The target is a plasmid stabilization system protein from Methanomicrobiales, possibly a single domain of it. Its site is a largely helical surface, bordered by strands and a loop, that mixes hydrophobic and charged side chains. The binder is a nanobody, numbered sequentially along its chain. Every structure here, and every gain, loss or tie, comes from computation rather than measurement.

Target sequence: MPYEILIPRHVERQIRKIPKKTVSRILDDLEGFADCPDYQRYDVRRIVGSPKTAPRYRMRSGNYRVIFFILHDRLVIEVISIRRKKTGMEY

Starting nanobody: EVQLQESGGGLVQAGGSLRLSCAASGRGLNTYNIGWFRQAPGKEREFVAEIVLLLGDTYYADSVKGRFTISRDNAKNTVYLQMNSLKPEDTAVYYCAAKRYSAKEYRYWGQGTQVTVSS

Predicted structure:
Amino acid sequence: MPYEILIPRHVERQIRKIPKKTVSRILDDLEGFADCPDYQRYDVRRIVGSPKTAPRYRMRSGNYRVIFFILHDRLVIEVISIRRKKTGMEY
Amino acid sequence: EVQLQESGGGLVQAGGSLRLSCAASGRGLNTYNIGWFRQAPGKEREFVAEIVLLLGDTYYADSVKGRFTISRDNAKNTVYLQMNSLKPEDTAVYYCAAKRYSAKEYRYWGQGTQVTVSS
């Protein structure tokens, strides 16, 4: 069963500030991961220091990072934020 | 990749109401805009309404503002067009259509459903 992607209102506000083609590419990457979670293929990593009871994940998509939860019991990927990389910083 | 099926068309008296449904299937439907278009005999297809599934924004042609409402049912991946205060000039085949959020043109189309408004 593929995971459903949940985008909360605060992430919707972030999306409105991102060019439409970039949003479409980010969502294509997220949907690919949601359909068949392959962490290496989609450049998904667990965020160091996130709680084991509520782990956070980061996916890189071009110059953007998508931060999300994976809710296995509900088959949901809940997006926390979409951020552009700052020049000279890596997470 | 996106498949669309309209339903709910029929014959209705002027001043009446009708609700059309668009059942959508496919991957990543929340990344699409769903629109309604209509085409009367001998006329070009015209835009009626659109919902941006990703963000919830809605848009309407001037000729239907205040009378028609586009909405969605997330649980069933269904988009509705509530048509109130119907006029004979609303008579047409109504089509559901889909495009990607970033696209300029609608690529996926349903088969259409006939709406006939009698005077």

Each trial makes one swap in the parent sequence, the best design so far, and is compared with it.

## Trial 1: G28L

What does G28L do in the binder's CDR1? It is predicted to be harmless. Gly28 only grazes target Glu31, and leucine finds no lasting partner in a different binding pose. The parent sequence stays.

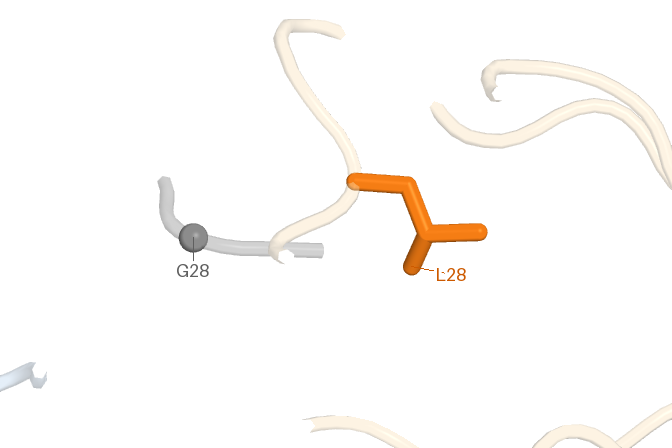
G28L, with the old binder overlaid on the new pose and no target residue close enough to draw; close-ups show old side chains gray, new ones orange and target residues blue. Here and below, any dashes link polar atoms that lie close in one sampled model; the text follows the consensus of the predictions, so the two can differ.

## Trial 2: Y101I

How does CDR3 respond to Y101I? This swap is also predicted to be harmless, and is not kept. Tyr101 rests against target Lys20 and Val23. With isoleucine the nanobody docks differently, and the residue packs on target Leu27 while its backbone hydrogen-bonds to Glu31. The new contacts may offset the old.

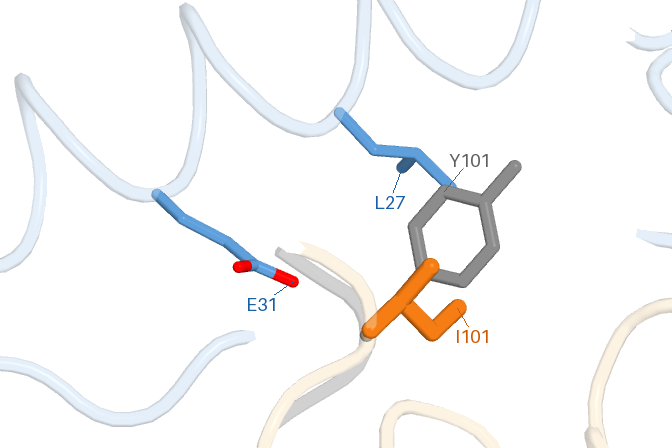
Y101I with target Leu27 and Glu31, the old binder overlaid on the new pose.

## Trial 3: G28E

What about an acid in CDR1, G28E? The prediction is harmless, so glycine remains. The pose changes, and glutamate merely brushes target Leu6 where glycine brushed Glu31. Neither makes a substantial contact.

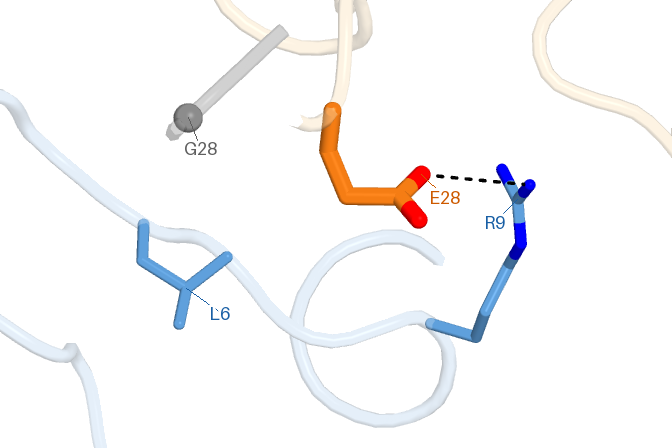
G28E with target Leu6 and Arg9, the old binder overlaid on the new pose.

## Trial 4: L54A

What follows from L54A in CDR2? It is predicted to be very harmful and is dropped. Leu54 nestles against target Ile15 and Leu27; with alanine, no reliable pose emerges. A methyl group is probably too short to cover this hydrophobic patch.

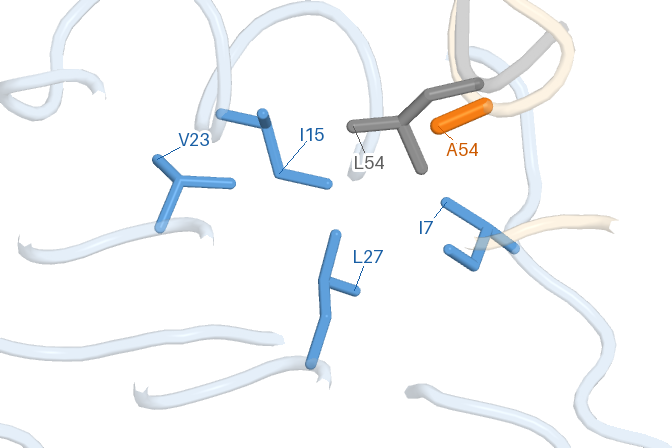
L54A with target Ile7, Ile15, Val23 and Leu27.

## Trial 5: S102T

How does S102T fare in CDR3? Predicted to be very harmful, it is discarded. Ser102 lies against target Lys20 and Lys21 and hydrogen-bonds to Ser24. Threonine keeps a hydroxyl, yet the binder's placement becomes uncertain, perhaps because the extra methyl crowds a close fit.

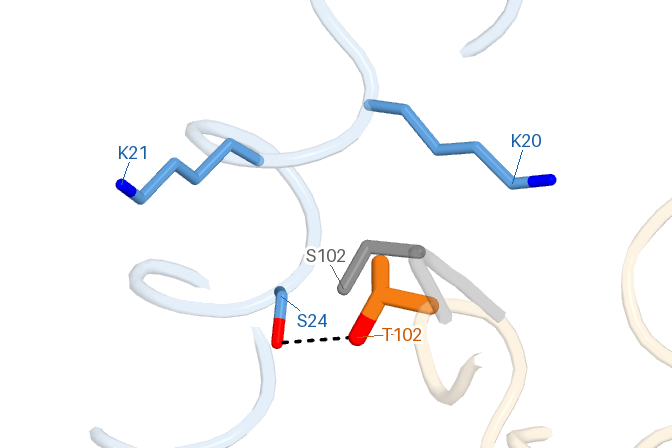
S102T with target Lys20, Lys21 and Ser24.

## Trial 6: L55Y

What does L55Y bring to CDR2? On balance it is predicted to be harmless, and leucine stays. Leu55 packs on target Glu12, Ile15 and Arg16, whereas tyrosine meets Ile15 and Lys20 in a shifted pose.

Binder Glu1 and Arg27 gain contacts with target Glu4, and Arg27 also hydrogen-bonds to the backbone of target Arg74. In exchange, binder Leu54 leaves target Leu27, and the salt bridges from binder Arg27 and Asp57 to target Asp35 and Arg16 break. Gains and losses appear to cancel.

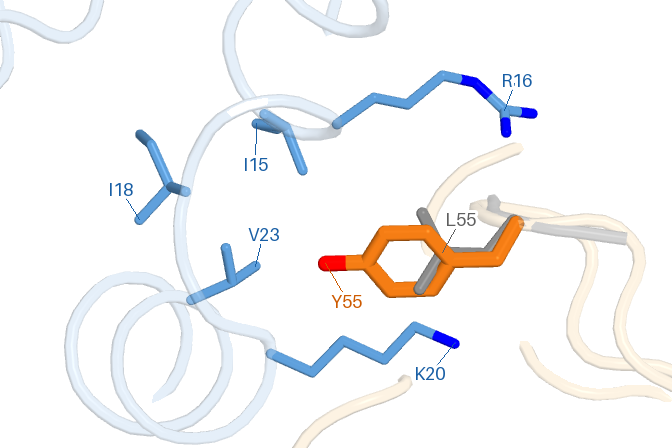
L55Y with target Ile15, Arg16, Ile18, Lys20 and Val23, the old binder overlaid on the new pose.

## Trial 7: L54Q

How does a polar side chain do, in L54Q? The swap is predicted to be very harmful and is set aside. Leucine's packing on target Ile15 and Leu27 gives way to an unsettled pose. Glutamine has length, but its amide likely suits these oily neighbors poorly.

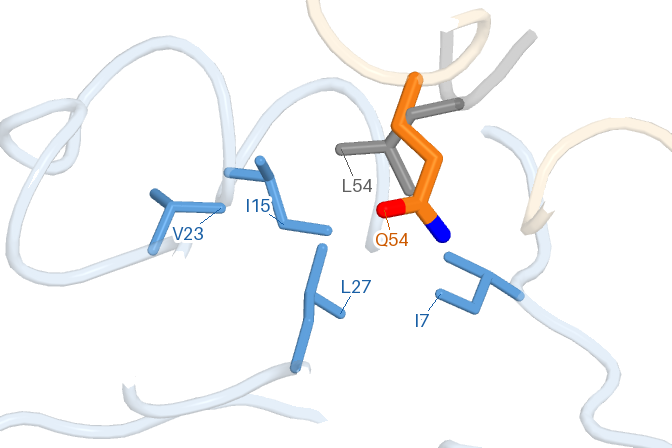
L54Q with target Ile7, Ile15, Val23 and Leu27.

## Trial 8: L54Y

And an aromatic ring, L54Y? This too is predicted to be very harmful, so Leu54 stays. No dependable pose is found. With smaller, more polar and bulkier replacements all losing, the patch at target Ile15 and Leu27 seems to select for both size and hydrophobicity.

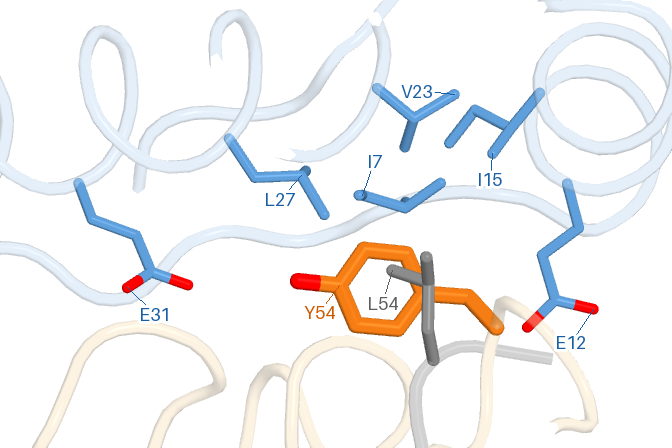
L54Y with target Ile7, Glu12, Ile15, Val23, Leu27 and Glu31.

## Trial 9: T31S

What happens with T31S in CDR1? It is predicted to be helpful and joins the parent sequence. Thr31 packs on target Leu27 and hydrogen-bonds to Glu31; serine keeps only the packing in this model. Meanwhile binder Arg100 gains a hydrogen bond to the backbone of target Ser24. Removing a methyl may let the loops settle better, though the contacts do not fully explain the gain.

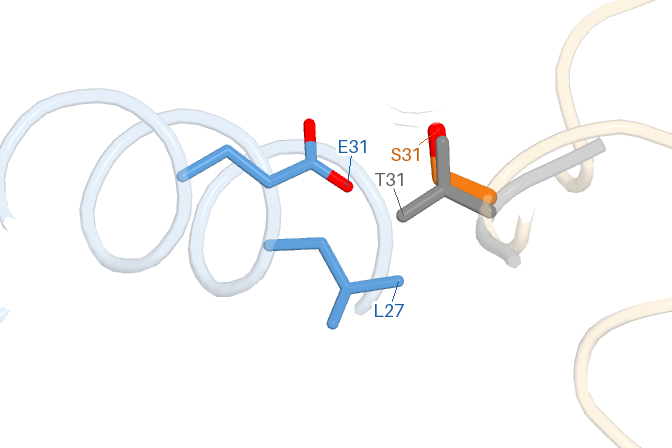
T31S with target Leu27 and Glu31.

## Trial 10: D57E

What does D57E do in CDR2? It is predicted to be very harmful and is not kept. Both aspartate and glutamate form a salt bridge with target Arg16, so the contacts leave the loss unexplained. The longer side chain may fit less comfortably.

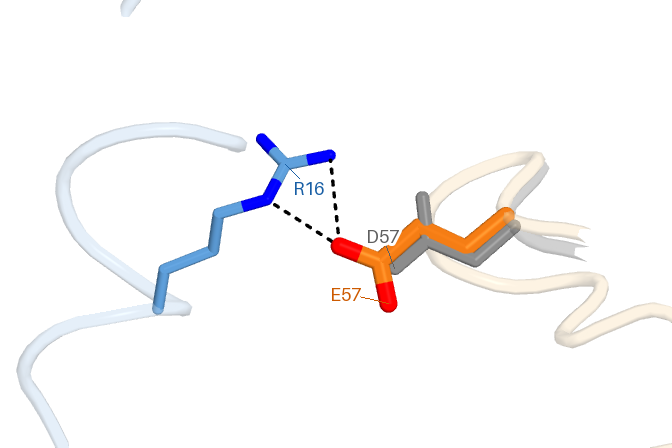
D57E with target Arg16.

## Trial 11: D57M

How about a hydrophobic side chain, D57M? The prediction is again very harmful, and aspartate stays. The salt bridge to target Arg16 disappears, and methionine leans on target Lys20 in a different pose. That charge pair may help hold the nanobody in position.

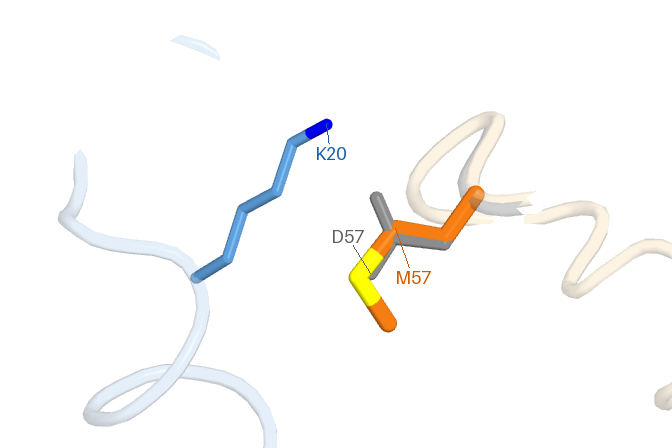
D57M with target Lys20, the old binder overlaid on the new pose.

## Trial 12: D57S

Where does D57S lead? Serine is predicted to be very harmful here and is dropped. Short and uncharged, it gives up the salt bridge to target Arg16 and makes no consistent contact in return.

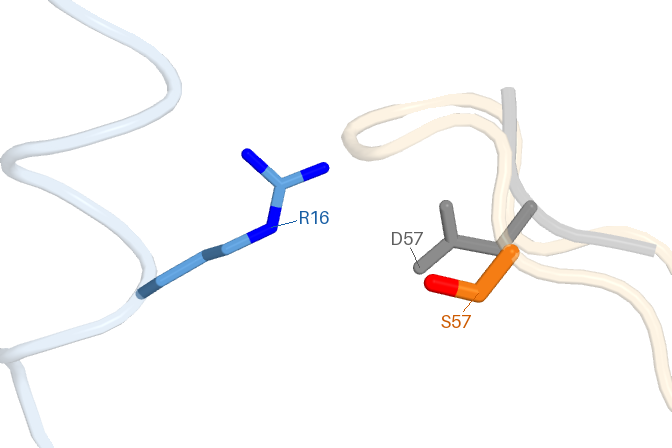
D57S with target Arg16.

## Trial 13: L55Y

How does L55Y fare alongside binder Ser31? Now it is predicted to be very harmful, so leucine remains. Leu55's packing on target Glu12, Ile15 and Arg16 is replaced by no convincing pose. The shifted arrangement of trial 6 may be unavailable to this parent sequence: a swap's effect can depend on its background.

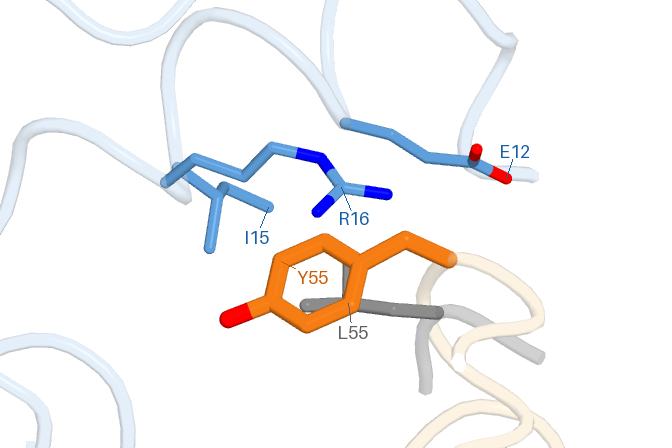
L55Y with target Glu12, Ile15 and Arg16.

## Trial 14: G28R

What does G28R do in CDR1? Arginine is predicted to be helpful and is carried forward with T31S. Where glycine hardly reached target Glu31, arginine packs on it, forms a salt bridge with Asp35 and hydrogen-bonds to the backbone of Tyr3. Binder Arg27 stops packing on target Asp35, and binder Ser31 on target Leu27. A long, positive side chain plausibly suits this acidic corner, where leucine and glutamate brought no gain on the starting sequence.

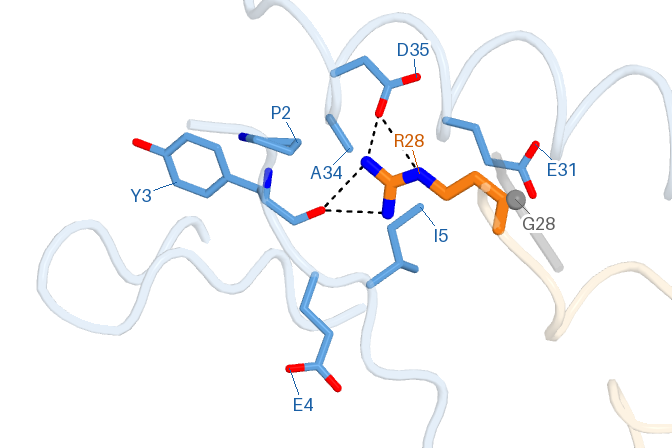
G28R with target Pro2, Tyr3, Glu4, Ile5, Glu31, Ala34 and Asp35.

## Trial 15: D57T

What is the effect of D57T? It is predicted to be harmful, and the parent sequence stands. Threonine hydrogen-bonds to target Arg16 in place of the salt bridge. A neutral hydroxyl probably replaces only part of what aspartate provides.

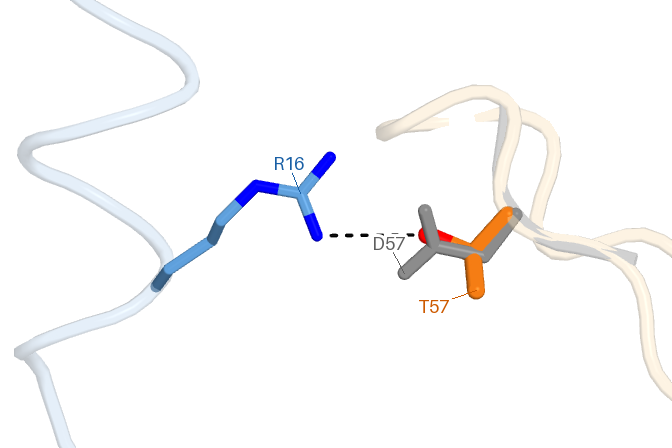
D57T with target Arg16.

## Trial 16: D57W

How does a large ring do, in D57W? Tryptophan is predicted to be very harmful and is discarded. It packs on target Arg16 but cannot pair with it by opposite charge. Binder Leu55 also loses Arg16, and binder Ser102 loses target Lys21, suggesting that the bulk disturbs the wider fit.

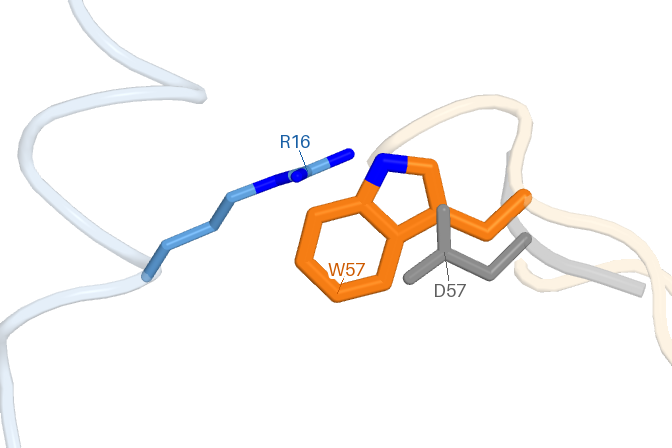
D57W with target Arg16.

## Trial 17: Y101M

What comes of Y101M in CDR3? The swap is predicted to be very harmful, so tyrosine stays. Tyr101 packs on target Lys20 and Val23, while methionine only skims Val23. Binder Leu54 loses target Leu27, and binder Ser102 loses target Lys20 and Lys21. The ring may brace this particular pose; isoleucine tied on an earlier parent sequence, but in another pose.

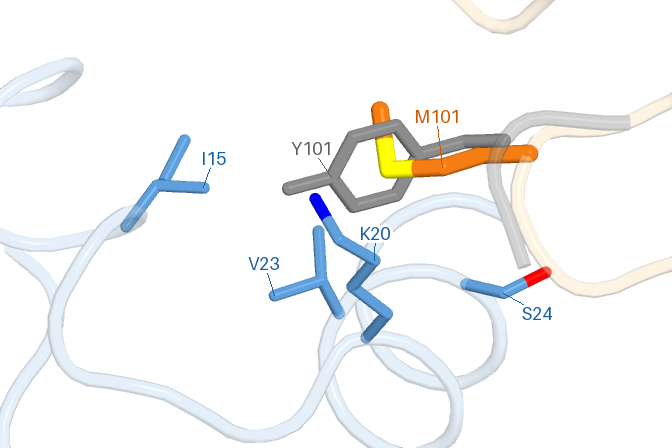
Y101M with target Ile15, Lys20, Val23 and Ser24.

## The resulting design

The best design carries G28R/T31S and is predicted to be far better than the start, with a confidently modelled interface. In its final model, binder Ser31 does hydrogen-bond to target Glu31.

Final nanobody: EVQLQESGGGLVQAGGSLRLSCAASGRRLNSYNIGWFRQAPGKEREFVAEIVLLLGDTYYADSVKGRFTISRDNAKNTVYLQMNSLKPEDTAVYYCAAKRYSAKEYRYWGQGTQVTVSS

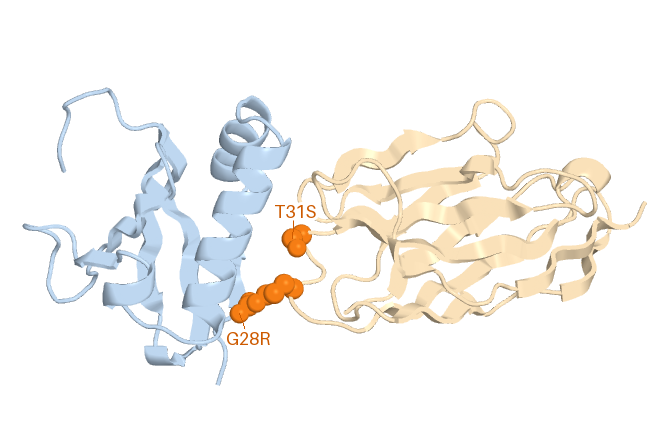
The whole final complex, with the target pale blue, the binder pale orange and the changed side chains as orange spheres.

## What this target wants

In CDR1, the predictions favor arginine at binder position 28, joining Arg27 at target Asp35, and serine over threonine at 31, beside target Glu31.

In CDR2, they favor leucines at 54 and 55 against the target's Leu27, Ile15 and nearby side chains, and the short, negative Asp57 opposite target Arg16.

In CDR3, they favor keeping Tyr101 on target Lys20 and Val23, and the small hydroxyl side chain of Ser102 at target Ser24. Binder Arg100 pairs with target Asp28, though no trial tests it.

The predictions argue against making binder position 54 smaller, polar or aromatic, lengthening or neutralizing 57, and placing tyrosine at 55, methionine at 101 or threonine at 102. Even swaps that preserve a charge or a hydroxyl can be costly here.